The target was the zinicin-like metallopeptidase of Sediminivirga luteola.

Target sequence: MNDARRLRRDRRGRGLRGPLLDSVHPAARRRELVFERNYAGQLRALRRRHPELEAVRFGLQRVPVFPAGEDLPLGRVLPASEASPAHIVLFRRPIETRAQDSRELPEIIGEVLRQQVALLLGIDEDEV

Starting nanobody, numbered sequentially along the chain: EVQLVESGGGLVQAGGSLRLSCVASGITISNVPLAWYRQPPGNERDWVATIVRTMLLYADSVKGRFTVSRDNAKNTLYLQMNSLEPEDTATYYCWDYSNKIWGQGTLVTVSS

Here is the predicted structure of the unmutated complex.
Amino acid sequence: MNDARRLRRDRRGRGLRGPLLDSVHPAARRRELVFERNYAGQLRALRRRHPELEAVRFGLQRVPVFPAGEDLPLGRVLPASEASPAHIVLFRRPIETRAQDSRELPEIIGEVLRQQVALLLGIDEDEV
Amino acid sequence: EVQLVESGGGLVQAGGSLRLSCVASGITISNVPLAWYRQPPGNERDWVATIVRTMLLYADSVKGRFTVSRDNAKNTLYLQMNSLEPEDTATYYCWDYSNKIWGQGTLVTVSS
Repeated sequence: MNDARRLRRDRRGRGLRGPLLDSVHPAARRRELVFERNYAGQLRALRRRHPELEAVRFGLQRVPVFPAGEDLPLGRVLPASEASPAHIVLFRRPIETRAQDSRELPEIIGEVLRQQVALLLGIDEDEV
Repeated sequence: EVQLVESGGGLVQAGGSLRLSCVASGITISNVPLAWYRQPPGNERDWVATIVRTMLLYADSVKGRFTVSRDNAKNTLYLQMNSLEPEDTATYYCWDYSNKIWGQGTLVTVSS
């Protein structure tokens, strides 16, 4: 049982009150927002170079649902089919684990995005 | 040498149809990703459609009206354009992603 008074002090300098910090982690939320900002920026830059990506849906998941092989993938390509449009999905936590700090995130995200687009289009990564 | 030659452009009334062809030489068309682009008069080239093996991607502005396909026996990429609008007026180009080669283009004019 949590000491609600001590856990609630941060709101108004007072103790507290019900379930608290295990459902909200300010540092974890800040890292998620930093990742999302970097992802959006890298994706925007990539879409300018490759207008065909307007027809591709881009997603972000915390972790892969069905990991392939021995390593966790950093992203996944789902080619277009009769039933669904083309998708590229990046996996936030595997990418974050590869970065030593948040300053590396734009470069790593960009690298992963280029890898996935290269797979989708059937071209070499350095052509993306 | 890789070469792409477009044909089939012309003048058509709004609501009409045209089929463009892009004949390839120096490559086997089924092995490479290809695209159609168009350049309206006085504007930049705009992406129209892409084919990668069996996957087809279309710009929103043409989806449902244009169909890309290829005939491997003729080494030819096609763009079937239906329900043409004056805004479709442009020079149409095919593009080879792997060799970074454009065709010479074919002019499509859609009159009201």

All structures and binding outcomes here were computed, and no affinity measurements stand behind them.

When T50Y was modeled in the binder's CDR2, the complex with the target was destabilized. Thr50 had only grazed the target's Glu52, whereas the tyrosine lay against target Leu121 and hydrogen-bonded to its backbone. The binder's Pro33 also settled against target Ile123. These added contacts did not explain the loss, and the starting design remained the baseline.

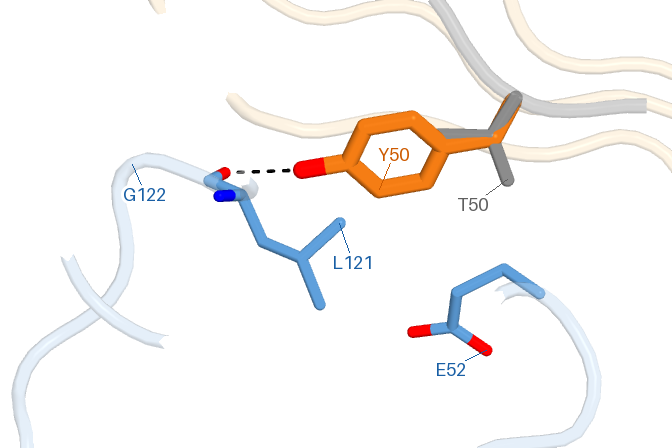
T50Y is shown near target Glu52, Leu121 and Gly122, with the old side chain gray, the new one orange and target residues blue. Dashes in these pictures mark polar contacts in a single prediction; a bond that most other predictions lack is treated as absent in the text.

With M55F in place in CDR2, the binder appeared in the prediction to fall far short of the baseline. Met55 had nestled against the target's Pro79, Ala80 and Leu120. Phenylalanine kept the latter two but lost Pro79, and a new contact between binder Leu57 and target Val56 did not compensate. A flexible chain may follow this nonpolar surface better than a rigid ring can.

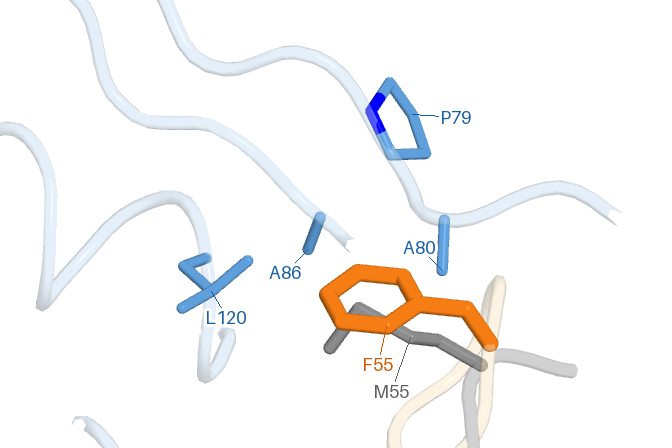
M55F is shown with target Pro79, Ala80, Ala86 and Leu120.

Predicted binding strength for the L57I variant seemed lower than for the baseline. Leu57, in CDR2, had rested on the target's helical Ala55, while isoleucine only brushed that residue, Glu52 and Ala80. Moving the branch closer to the backbone probably spoiled the fit, despite the similar size and hydrophobicity.

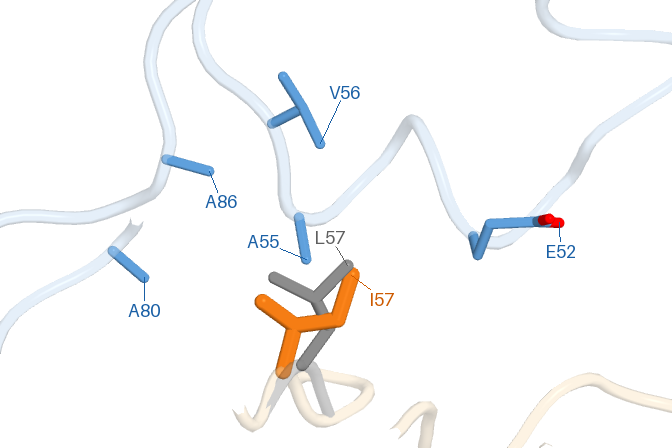
L57I is shown with target Glu52, Ala55, Val56, Ala80 and Ala86.

The next candidate combined V52I and Y58F in CDR2 with Y97N in CDR3, and it seemed to leave computed affinity much lower. In the baseline, Val52 had leaned on target Leu121, Tyr58 had skimmed target Ala55, and Tyr97 had lain against and hydrogen-bonded to target Glu52. The variant could not be placed reliably on the target, and no single edit could be blamed.

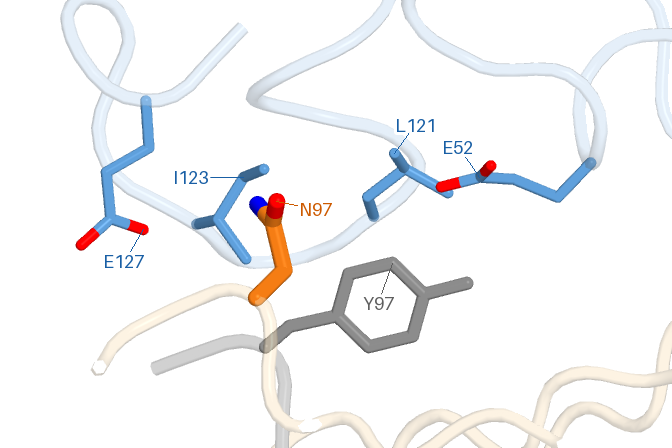
Y97N is shown with target Glu52, Leu121, Ile123 and Glu127.

For the V32G variant, binding was expected to be stronger than the baseline's. Neither valine nor glycine at this CDR1 position made a lasting contact with the target, so the contacts offered no explanation. Glycine may have let the loop settle more comfortably. V32G was carried into the new baseline.

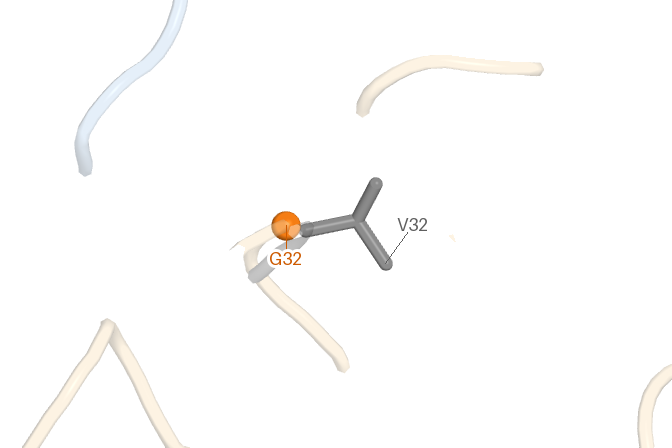
V32G is shown with no target residue close enough to be drawn.

When L57S and Y58A were modeled together in CDR2, the complex was greatly destabilized, with no dependable binding arrangement. Leu57 had covered target Ala55, and Tyr58 had touched it lightly. Shrinking both plausibly stripped away the nonpolar surface that met this helix.

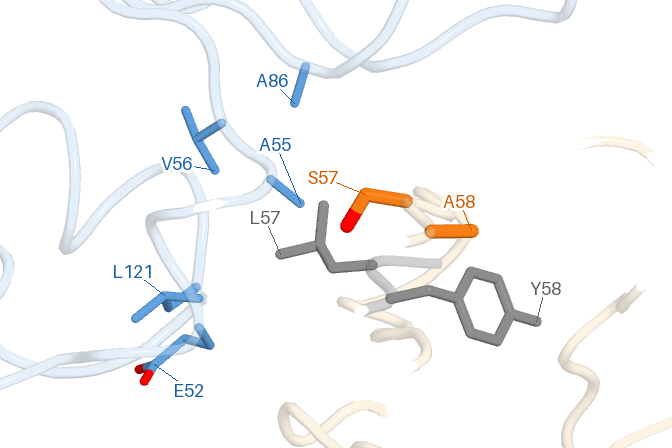
L57S and Y58A are shown with target Glu52, Ala55, Val56, Ala86 and Leu121.

Carrying M55L, L57I and Y58P in CDR2, the binder was predicted to underperform the baseline badly, and its position on the target became uncertain. The original residues had met target Pro79, Ala80, Leu120 and Ala55. L57I had already been unfavorable alone, and proline might have distorted the backbone, but the individual costs could not be separated.

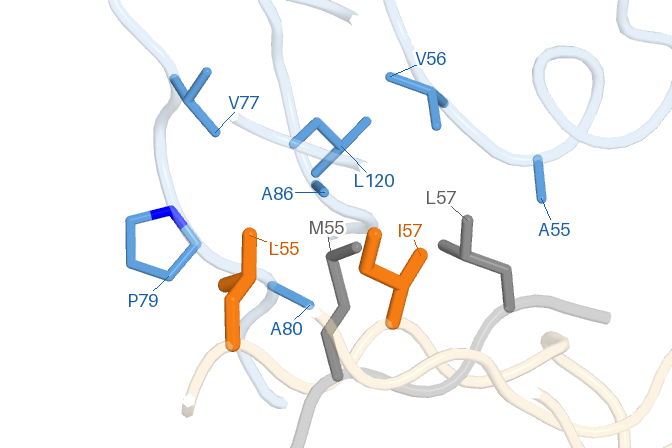
M55L and L57I are shown with target Ala55, Val56, Pro79, Ala80 and Leu120.

Modeled binding strength for the K100Y variant was lower than for the baseline. Lys100, in CDR3, had formed a salt bridge with the target's Glu127. Tyrosine still lay against that glutamate but could not pair with its charge, the likely reason for the decline. The binder's Tyr97 also lost its contact with target Ile123.

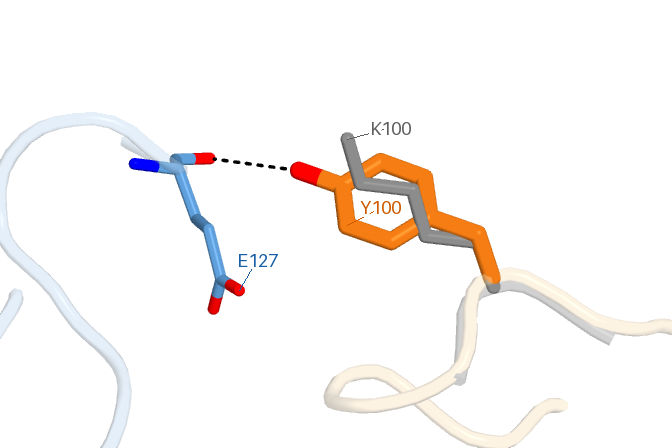
K100Y is shown beside target Glu127.

Pairing P33L in CDR1 with T50A in CDR2 seemed to leave predicted affinity far lower. Pro33 had sat at the edge of target Leu121, Gly122 and Ile123, and Thr50 had just reached target Glu52. Such faint contacts hardly explained why no convincing complex emerged, although the edits may have altered how the loops were supported.

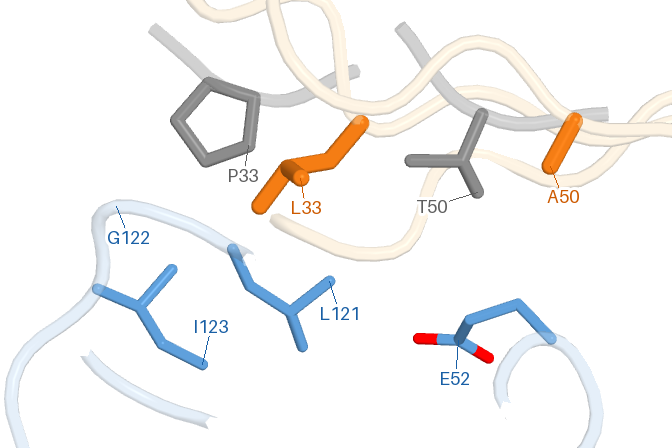
P33L and T50A are shown with target Glu52, Leu121, Gly122 and Ile123.

For the Y97D variant, binding was expected to be much weaker than the baseline's. Tyr97 had hydrogen-bonded to target Glu52 and rested against both it and Ile123. Aspartate removed the ring and would have brought a negative charge toward that glutamate. Repulsion was a reasonable inference, though the variant gave no trustworthy structure in which to check it.

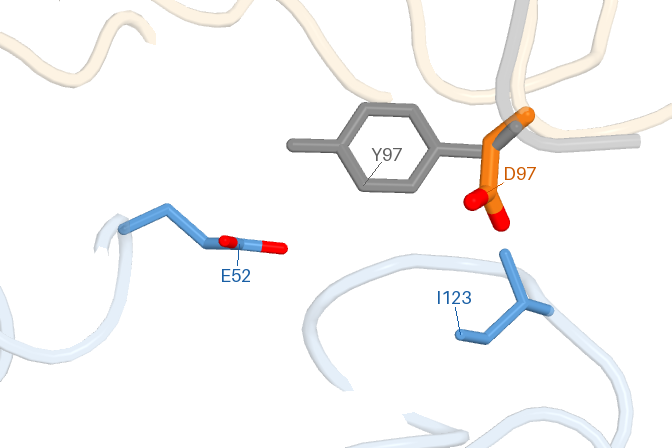
Y97D, laid onto the earlier design's pose, is shown with target Glu52 and Ile123.

When T28D in CDR1 was modeled with Y97K and S98N in CDR3, the complex was stabilized. Lys97 kept the tyrosine's contact with target Ile123, formed a salt bridge with target Glu52 and hydrogen-bonded to target His50. Asn98 donated a hydrogen bond to the backbone of target Gly122, where serine had made no lasting contact. Position 28 had no steady partner before or after. The CDR3 contacts offered a plausible explanation, though no edit was isolated, and all three entered the baseline.

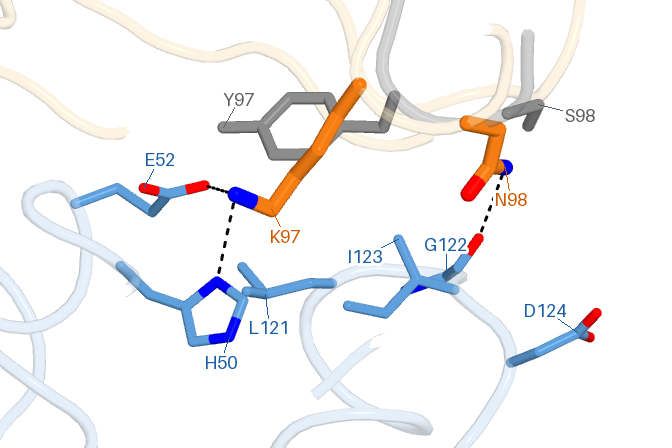
Y97K and S98N are shown with target His50, Glu52, Leu121, Gly122 and Ile123.

With R53Y and L57D in CDR2 and N98S in CDR3, the binder appeared in the model to trail the baseline by a wide margin and found no well-defined placement. Arg53 had lacked a steady partner, but Leu57 had lain against target Glu52 and Ala55, an unwelcoming spot for an acid. Serine also took away the amide that had bonded to target Gly122. Any of the edits could have contributed.

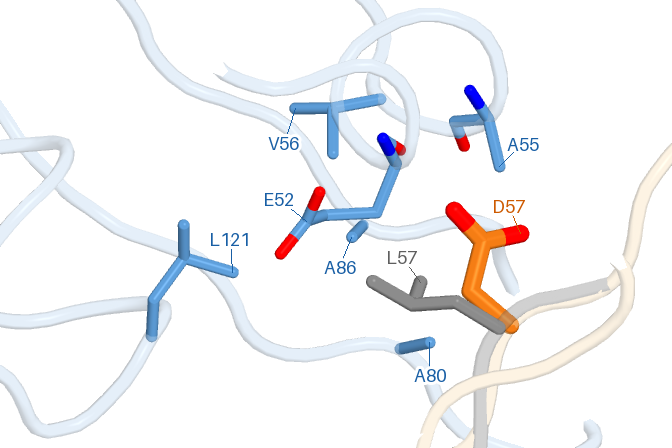
L57D, laid onto the earlier design's pose, is shown with target Glu52, Ala55, Val56, Ala80 and Leu121.

Computed binding strength for the variant with L56N in CDR2 and K100L in CDR3 was far lower than for the baseline. Leu56 had only grazed target Ala80, while Lys100 had paired with target Glu127. Neither replacement held a contact. Elsewhere, the binder's framework Trp47 lost target Ala55, and its Asn98 lost the bond to target Gly122. The missing salt bridge echoed K100Y, although L56N may have added to the damage.

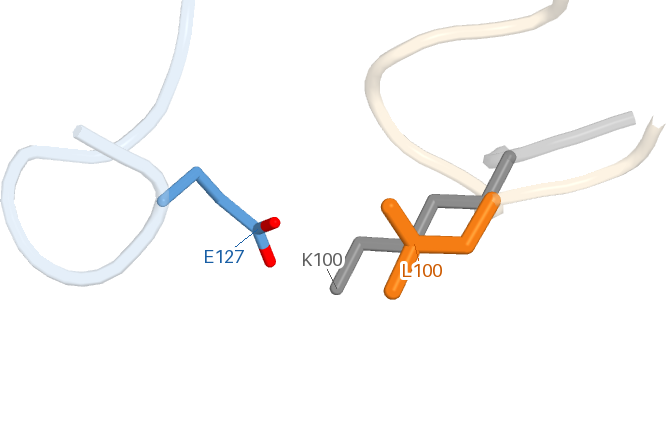
K100L is shown beside target Glu127.

Together, P33A in CDR1, T50N in CDR2 and K100Y in CDR3 seemed to leave modeled affinity much lower, with no reliable complex to inspect. Pro33 had rested on target Ile123, and Thr50 had brushed target Glu52. Giving up the lysine that paired with target Glu127 was probably part of the cost, as it had been before.

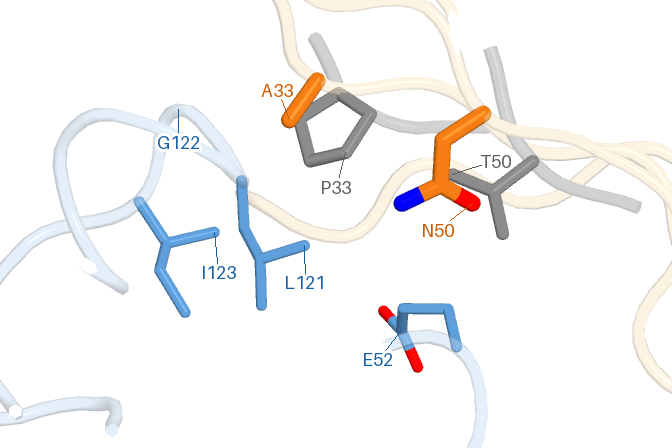
P33A and T50N are shown with target Glu52, Leu121, Gly122 and Ile123.

For the candidate with M55F in CDR2 and N98D and K100Y in CDR3, binding was expected to be far weaker than the baseline's, and its placement was unresolved. M55F and K100Y had each fared poorly alone, losing target Pro79 and the salt bridge to target Glu127, respectively. Aspartate, unlike Asn98, also had no side-chain hydrogen to donate to the backbone of target Gly122.

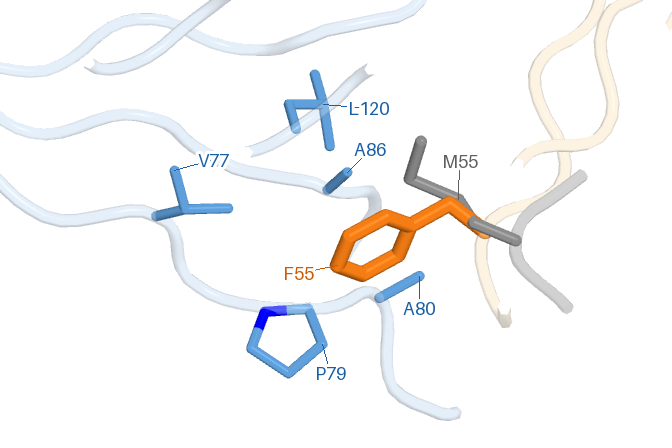
M55F is shown with target Val77, Pro79, Ala80, Ala86 and Leu120.

When P33N in CDR1 and L56K in CDR2 were modeled, the complex was stabilized. Asn33 traded proline's contact with target Ile123 for a hydrogen bond to the backbone of target Leu121. Lys56, like the leucine before it, only skimmed target Ala80, and the binder's framework Tyr37 lost contact with target Pro51. The new bond may have helped, but the edits were not tested separately. Both joined the baseline.

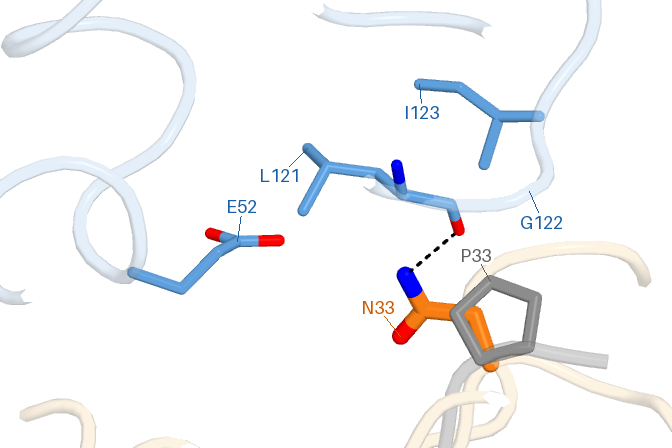
P33N is shown with target Glu52, Leu121, Gly122 and Ile123.

With N33P, K97Y and N98S restoring the starting residues in CDR1 and CDR3, the binder was predicted to underperform the baseline. Pro33 touched target Leu121 without the backbone bond, and Ser98 no longer reached target Gly122. Tyr97 still met target Glu52 and Ile123 but gave up the salt bridge and the bond to target His50. The reversal supported the value of these polar residues as a group, and the baseline stood.

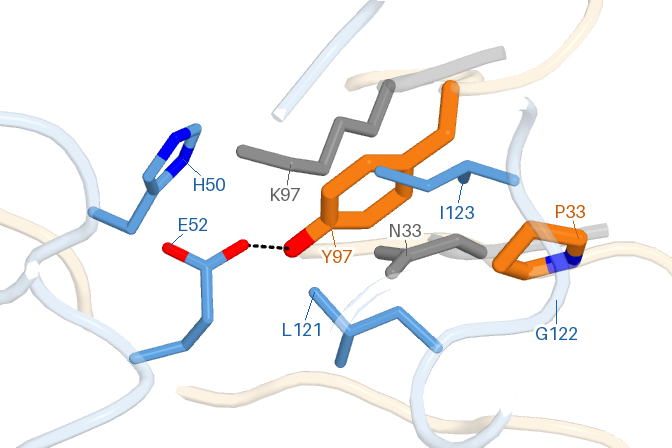
K97Y and N33P are shown with target His50, Glu52, Leu121, Gly122 and Ile123.

The best design overall therefore carried T28D, V32G, P33N, L56K, Y97K and S98N. It was predicted to bind far better than the starting nanobody, with a confidently modeled interface.

Final sequence: EVQLVESGGGLVQAGGSLRLSCVASGIDISNGNLAWYRQPPGNERDWVATIVRTMKLYADSVKGRFTVSRDNAKNTLYLQMNSLEPEDTATYYCWDKNNKIWGQGTLVTVSS

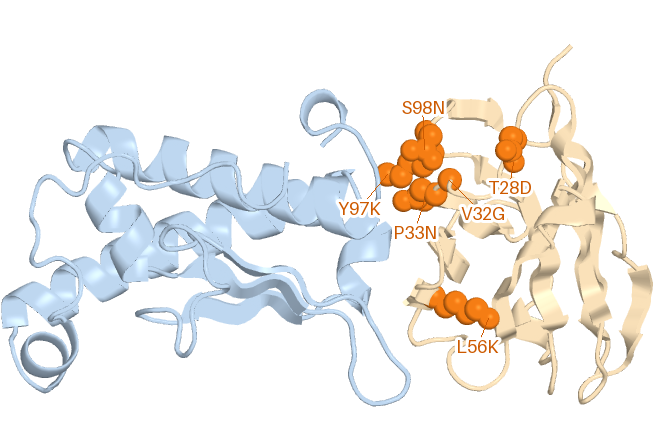
The whole final complex is shown with the target pale blue, the binder pale orange and the side chains that differ from the start as orange spheres.

For this target, the predictions favored a close nonpolar fit supported by well-placed charges and hydrogen bonds. Binder position 55 was best served by a flexible methionine against target Pro79, Ala80 and Leu120, and position 57 by leucine against target Ala55. The binder's Val52 met target Leu121, and its Trp47 covered target Pro51, Glu52 and Ala55, though neither was tested alone.

The favored polar arrangement placed lysines at binder positions 97 and 100, opposite target Glu52 and Glu127. Asparagines at binder positions 33 and 98 bonded to the backbone of target Leu121 and Gly122, and binder Arg53 reached the backbone of target Leu119 in the final model. Glycine was preferred to valine at binder position 32, despite making no steady contact.

The predictions argued against an acid facing target Glu52, an uncharged residue at binder position 100, tyrosine at 50, phenylalanine at 55, and even a change as modest as isoleucine at 57.